Mutating a nanobody against a gammaproteobacterial thioesterase

Target, a thioesterase from Gammaproteobacteria (possibly one domain of it): MDAERAERILQRLNASNRNTLMETIGISYTAVGEDFLEARMEIGPVVHQPMGILHGGASAALAESVGSAASALQLDLDRQFAVGMALDIQHLKSVRSGAVTARAEAIHLGRSTHLWDIRLRDEQDRTIAVSRLSMMVLDRSD

Starting nanobody: QVQLVESGGGLVQVGGSLRLSCVVSGSTFSLSVVGWYRQAPGKRREMVADITLSGKAFYAGSVKGRFTISRDNAKKTSYLQMNNVKPEDTGVYYCRLRGSRTYWGQGTQVTVSS

Backbone model:
Amino acid sequence: MDAERAERILQRLNASNRNTLMETIGISYTAVGEDFLEARMEIGPVVHQPMGILHGGASAALAESVGSAASALQLDLDRQFAVGMALDIQHLKSVRSGAVTARAEAIHLGRSTHLWDIRLRDEQDRTIAVSRLSMMVLDRSD
Amino acid sequence: QVQLVESGGGLVQVGGSLRLSCVVSGSTFSLSVVGWYRQAPGKRREMVADITLSGKAFYAGSVKGRFTISRDNAKKTSYLQMNNVKPEDTGVYYCRLRGSRTYWGQGTQVTVSS
Repeated sequence: MDAERAERILQRLNASNRNTLMETIGISYTAVGEDFLEARMEIGPVVHQPMGILHGGASAALAESVGSAASALQLDLDRQFAVGMALDIQHLKSVRSGAVTARAEAIHLGRSTHLWDIRLRDEQDRTIAVSRLSMMVLDRSD
Repeated sequence: QVQLVESGGGLVQVGGSLRLSCVVSGSTFSLSVVGWYRQAPGKRREMVADITLSGKAFYAGSVKGRFTISRDNAKKTSYLQMNNVKPEDTGVYYCRLRGSRTYWGQGTQVTVSS
């Protein structure tokens, strides 16, 4: 993958956030490679829970978004699509401000199943959550 | 083999300016997010600024409006322009390259004096 292709991929992914949950909670995709995708989400009132810390559900939405997009990048979308099967997330640290970076790395890229390892880190590079996302790959045959 | 070499650190007076450079060799610099991190004595290393491969910049709240991160992909170099420095900006500044792998530089010391 060269830099020009990586830039086009990120531009398309970020453009596709328009009028979605990802736009509303401020998710942007920041880095991509052959088997990984990174996204960032700022922490502010839009994603706070009532005590003013990052909502665990917002972390889960970030994990789901980056993993699902990573799966889509592995597919010929004219012929295939991916749907989420299961997401798990373990919340390890609370965080109040700054930003969260989520990195999805491929564990398994099978013909019918993708499995992603997703790490969420704060601005001090501390792991604040770990997640796994299973995706089912389906054919578009009519 | 990837090397990141920071330079431009030193002593600077409160309210002054300093420009740090990070030169990268043997890497996929143009495919990576470049970051500047800092560590004060007895504290954790913290993010100062990140810049994506397309040039979008992000800043820690404590430096926003005072520091500017930039990159020159042709020279495989990132810059951190530090303006209006404060005593809390004192620390070792590290360059980080994040792509397929993460790489760190050796660090350059910045000391802000009154």

The target site combines a helix (A3, A6, E7, L10), strands (T30, E38, R40, R103) and a loop (E123 to R126). The nanobody meets the helix with CDR1 and CDR2, the strands with all three CDRs, and the loop with its framework and CDR3. All structures and binding changes here come from a computer model, and none is measured. Numbering runs sequentially along each chain, without an antibody scheme. Mutations are always in the nanobody, and "the parent" is the best design so far.

1. S54D/F58Y, both in CDR2, is predicted to bind about as well as the starting design, which remains the parent. D54 rests against target E7 as serine does, and Y58 keeps the ring contacts with target T30 and R40, so the added carboxylate and hydroxyl find no new partners. In CDR3, S100 loses its backbone hydrogen bond to target R103.

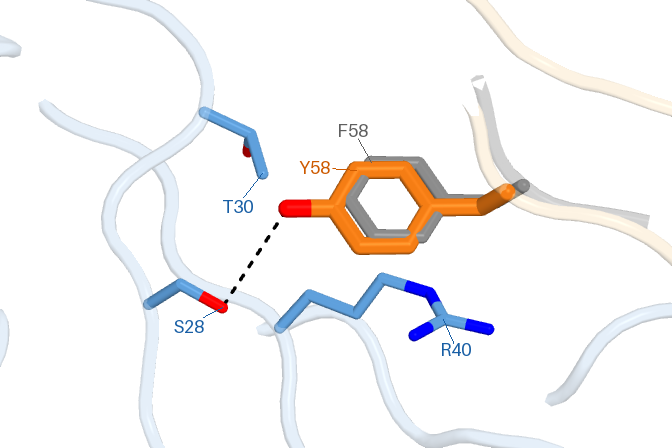
F58Y beside target S28, T30 and R40, with the old side chain gray, the new one orange and target residues blue. These views use one predicted model apiece and draw its polar contacts as dashes; the text follows the consensus of the predictions, so the two can differ.

2. L53I/F58Y, again in CDR2, outperforms the parent in silico. Leucine 53 covers target E7 and L10, and isoleucine also reaches A6, suggesting that its branched shape suits this partly nonpolar helix face. Y58 gives up target T30, keeps R40 and hydrogen-bonds to S28. Either mutation could contribute, and both are carried forward.

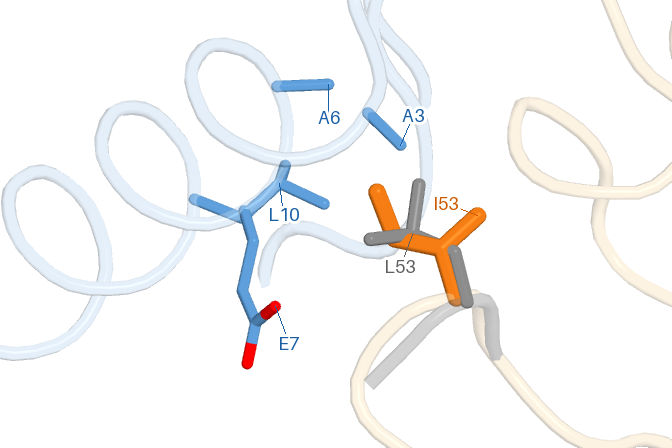
L53I with target A3, A6, E7 and L10.

3. Y58F/S100R is strongly disfavored by the calculation. F58 keeps target R40 but has no hydroxyl for S28. In CDR3, the parent's S100 only grazes target F36 and R103, while R100 gains a salt bridge to D35 and a backbone hydrogen bond to R103. These contacts don't explain so large a drop, though a long cation may sit poorly beside R103.

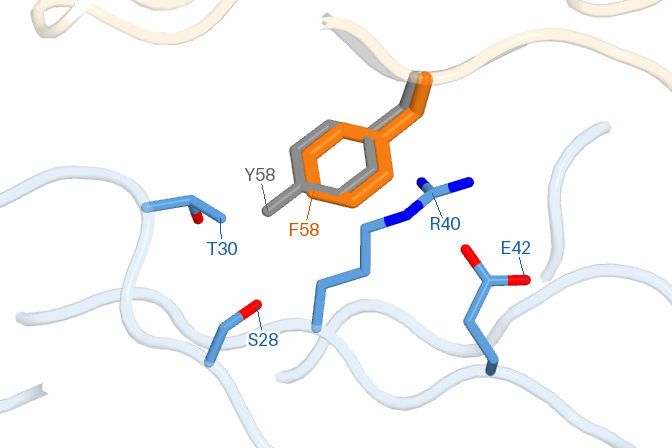
Y58F with target S28, T30, R40 and E42.

4. S30I/Y58F/R98F/G99L, spanning all three CDRs, is predicted to bind far worse. The model cannot place it reliably, so I can only describe what is put at risk. R98F removes the salt bridge to target E38, G99L adds bulk where the backbone bonds to target R103, and Y58F drops the hydroxyl facing target S28. S30 has only a glancing contact with target A3.

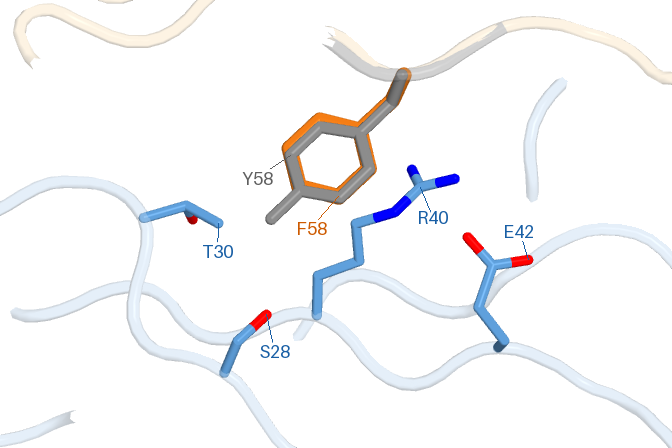
Y58F laid onto the parent's pose, with target S28, T30, R40 and E42.

5. Y58E/R96K/R98I/S100Q underperforms badly in silico, with no dependable docking. Glutamate replaces the CDR2 ring lying against target R40. In CDR3, lysine keeps the charge that pairs with target D125 but shortens its reach, isoleucine cannot pair with target E38, and glutamine enlarges position 100. The blame can't be divided among them.

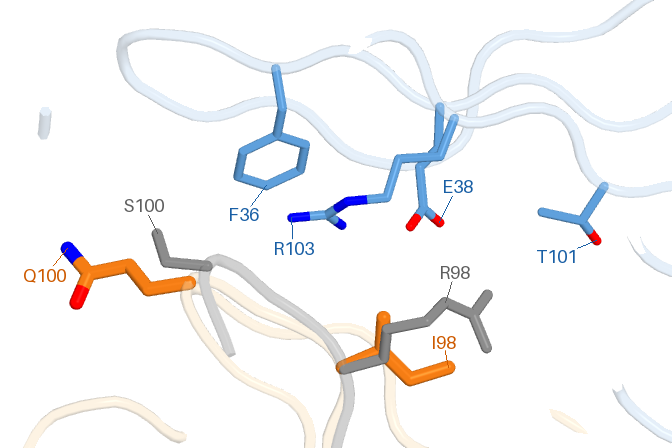
S100Q and R98I laid onto the parent's pose, with target F36, E38, T101 and R103.

6. Y58G/R98I is predicted to impair binding severely, and the pose is uncertain. Glycine strips away the side chain that meets target S28 and R40, while isoleucine offers only hydrocarbon to the acidic target E38. Both of the nanobody's salt-bridging and aromatic holds on these strands presumably suffer.

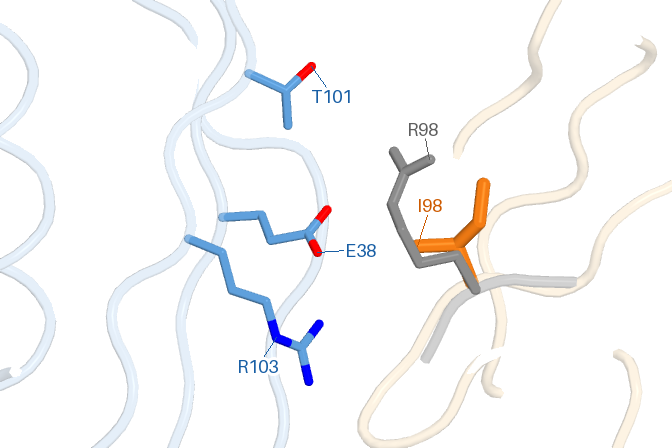
R98I laid onto the parent's pose, with target E38, T101 and R103.

7. The calculation strongly disfavors V33L/I53V/A57G/R98T, and settles on no clear complex. V33 in CDR1 only brushes target T30 and A31, and A57 in CDR2 has no consistent partner. Valine at 53 has less to lay against the helix, and threonine at 98 cannot replace the salt bridge to target E38.

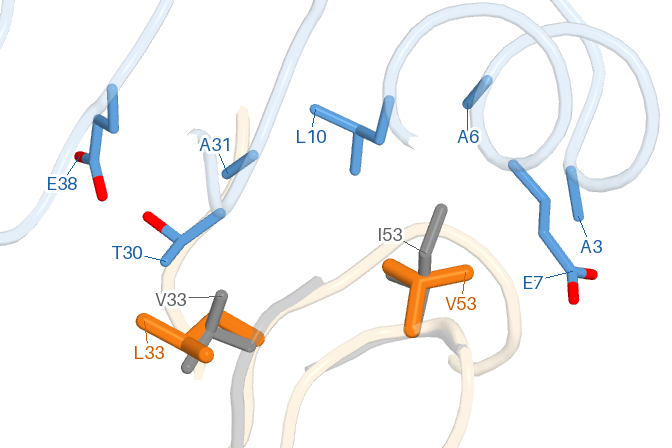
I53V and V33L laid onto the parent's pose, with target A3, A6, E7, L10, T30, A31 and E38.

8. S30V/R98Q is predicted to bind much worse, again without a reliable pose. Glutamine is fairly long and polar, but lacks arginine's positive charge for target E38. Since S30 hardly contacts target A3, I suspect R98Q, although it isn't tested alone.

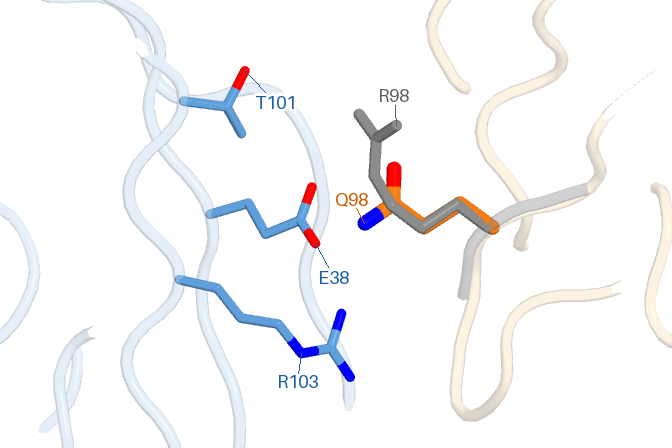
R98Q laid onto the parent's pose, with target E38, T101 and R103.

9. L31W/S54A/Y58W/S100T falls far below the parent in silico, and its placement is unresolved. Tryptophan may be too large where CDR1's L31 meets target D2 and A3, or where Y58 meets target S28 and R40. Alanine removes the hydroxyl beside target E7, and threonine adds a branch near target R103. So even with R96 and R98 intact, the predicted interface can be lost.

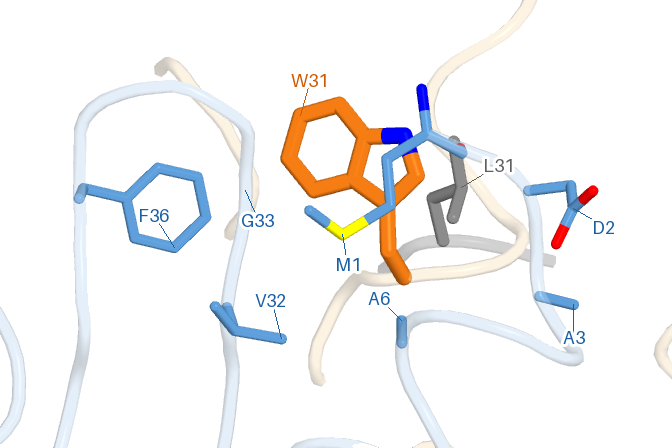
L31W with target M1, D2, A3, A6, V32, G33 and F36.

10. S30T/V33L, both in CDR1, is favored by the calculation and becomes the parent. The contacts don't show why. The nanobody's T30 still just grazes target A3, and L33 adds only a faint touch on target E38 to those on T30 and A31. Meanwhile Y58 loses its hydrogen bond to target S28, R96 loses its salt bridge to target D125, and R98 sits close to the like charges of target R103 and R121.

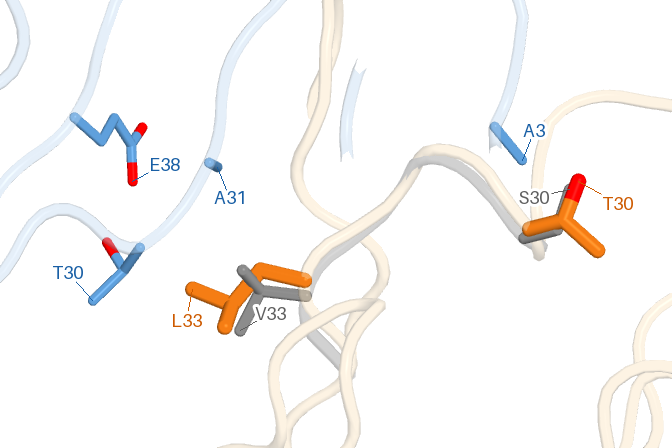
V33L and S30T with target A3, T30, A31 and E38.

11. L33V/S54T/Y58F/T102S is predicted to improve binding, and all four mutations pass into the parent. T54 contacts target L10 as well as E7, plausibly through its extra methyl. F58 lies on target T30 and R40 just as Y58 does, so the hydroxyl looks dispensable. V33 lets go of target E38, and CDR3 position 102 has no steady partner either way. Elsewhere, R96 regains target D125, framework R44 reaches target Q124, and R98 is no longer close to the target arginines. No one mutation can be credited.

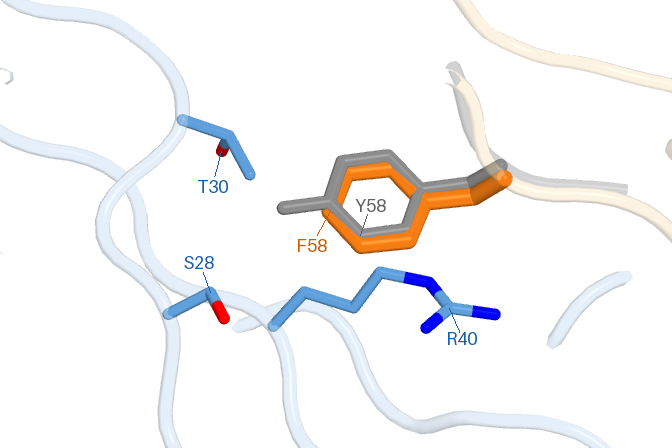
Y58F with target S28, T30 and R40.

12. T52D/Y59K, in CDR2, underperforms the parent in silico. T52 rests against target T30, whereas D52 only skims Y29 and T30, and K59 loses tyrosine's light touch on target R40. F58 shifts from target T30 toward E42 and A99, and the nanobody's D50 gains a salt bridge to target R40. My reading is that this ion pair doesn't repay the looser fit around target T30.

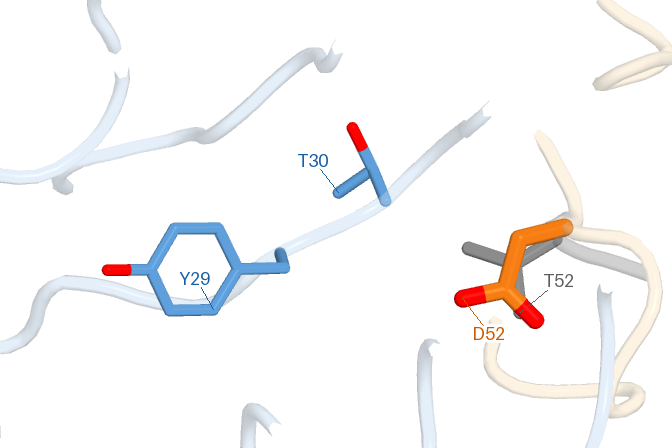
T52D with target Y29 and T30.

13. L31I/R98K is predicted to bind far worse, with no trustworthy pose. Both swaps look conservative, but isoleucine changes the shape presented to target D2 and A3, and lysine lacks arginine's flat, doubly hydrogen-bonding tip for target E38. Keeping the hydrophobicity and charge at these two positions seems insufficient.

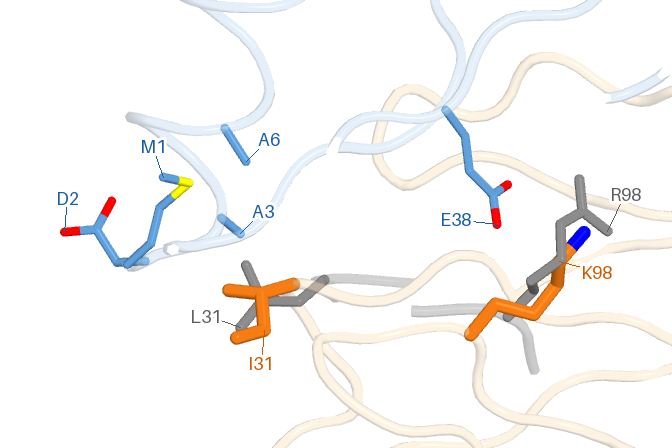
L31I and R98K with target M1, D2, A3, A6 and E38.

14. R96Y/R98N/G99W/S100E, all in CDR3, is heavily disfavored by the calculation, which cannot dock it convincingly. The cations for target D125 and E38 are both gone, and larger residues replace the glycine and serine whose backbone bonds to target R103. E100 could in principle pair with that arginine, but there is no sign of a rescue.

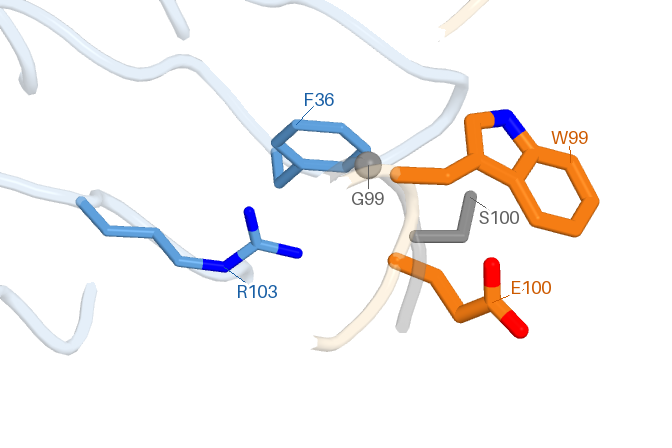
G99W and S100E laid onto the parent's pose, with target F36 and R103.

15. R98K/G99F is predicted to impair binding greatly and leaves the complex ill-defined. Lysine again stands in for the arginine at target E38. Phenylalanine adds bulk and restricts the backbone, which may matter if glycine's flexibility enables the hydrogen bond to target R103. The two effects can't be separated.

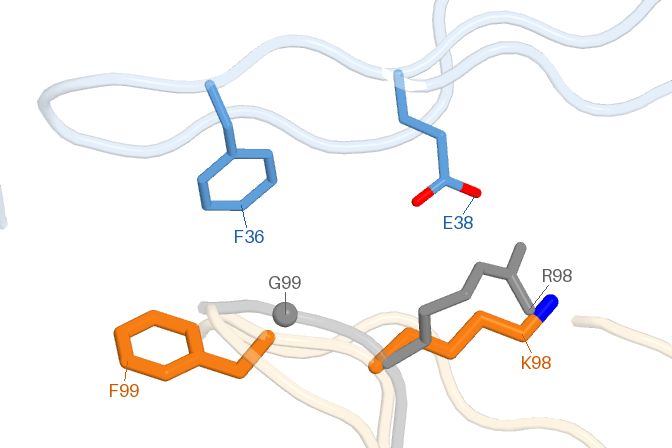
R98K and G99F laid onto the parent's pose, with target F36 and E38.

16. Y59H/S100I underperforms by a wide margin in silico, with no reliable placement. Y59 is only in marginal contact with target R40, while S100 makes a backbone hydrogen bond to target R103. I infer that a larger side chain at 100 disturbs the CDR3 tip, though Y59H may contribute.

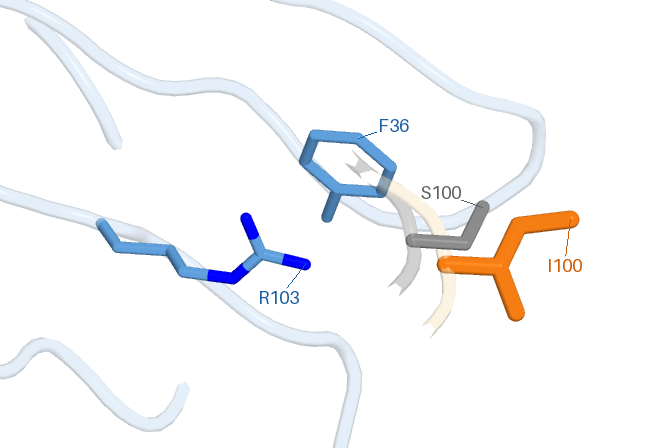
S100I with target F36 and R103.

17. T30S/I53S/K56T/F58H is predicted to bind much worse. Isoleucine's coverage of target A6, E7 and L10 shrinks to a faint serine contact with L10, and H58 keeps target R40 but loses T30. Position 30 still grazes target A3, and 56 has no steady partner before or after. Lost nonpolar packing in CDR2 is the likeliest cause.

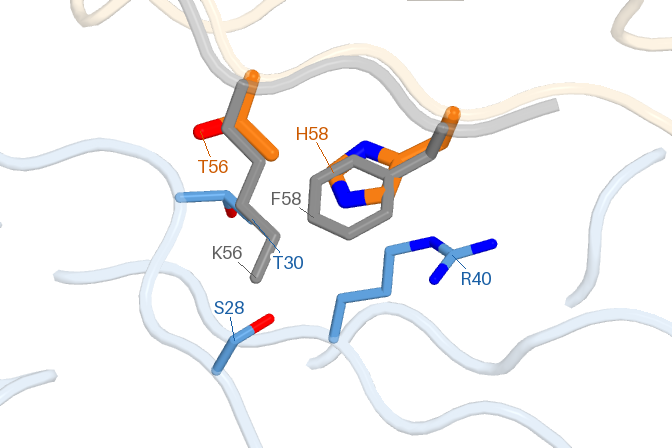
F58H and K56T with target S28, T30 and R40.

18. The calculation strongly disfavors F58L/S100F and finds no credible pose. Leucine stays hydrophobic but lacks the flat face that phenylalanine presents to target T30 and R40. The ring introduced at 100 may crowd the backbone contact with target R103.

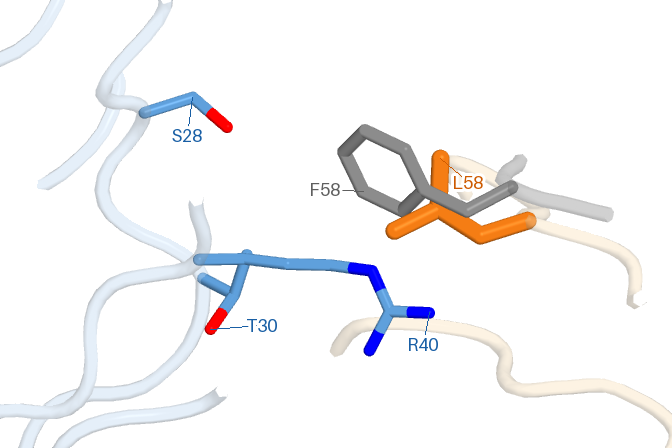
F58L with target S28, T30 and R40.

The best design overall is mutant 11: QVQLVESGGGLVQVGGSLRLSCVVSGSTFTLSVVGWYRQAPGKRREMVADITITGKAFYAGSVKGRFTISRDNAKKTSYLQMNNVKPEDTGVYYCRLRGSRSYWGQGTQVTVSS

It differs from the start by S30T/L53I/S54T/T102S and is predicted to bind far better, with a confidently modelled interface.

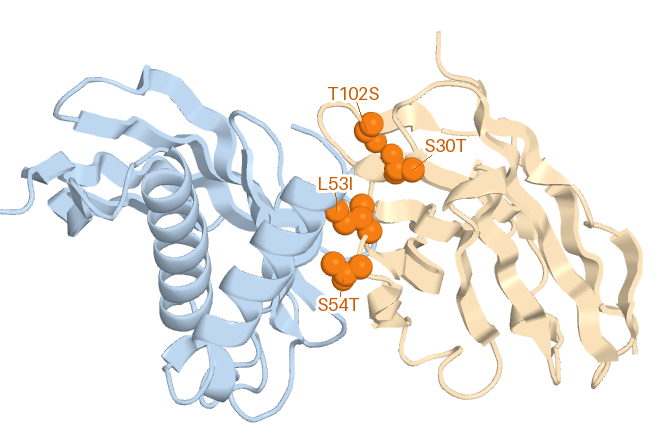
The final complex, with the target pale blue, the nanobody pale orange and side chains that differ from the start as orange spheres.

So what does this target want? On the helix, the predictions favor compact side chains with nonpolar surface: L31 against target D2 and A3, I53 against A6, E7 and L10, and T54 against E7 and L10. On the strands, they favor T52 against target T30 and a six-membered aromatic ring, F or Y, at 58 against target R40.

In CDR3, they favor R98 for target E38 and the small G99 and S100 for backbone bonds to target R103. R96 pairs with target D125 in the best design, though one improved mutant lacks that bridge. The framework contributes too, with M47 bonding backbone to backbone with target E123, R44 lying against target Q124 and R126, and K64 pairing with target E42.

The predictions argue against replacing R98, even with lysine, enlarging 99 or 100, changing L31, shrinking 53, or putting an acid at 52. Every mutant also carries more than one mutation, so treat these preferences as inferences from recurring patterns, firmest at 98 and 100.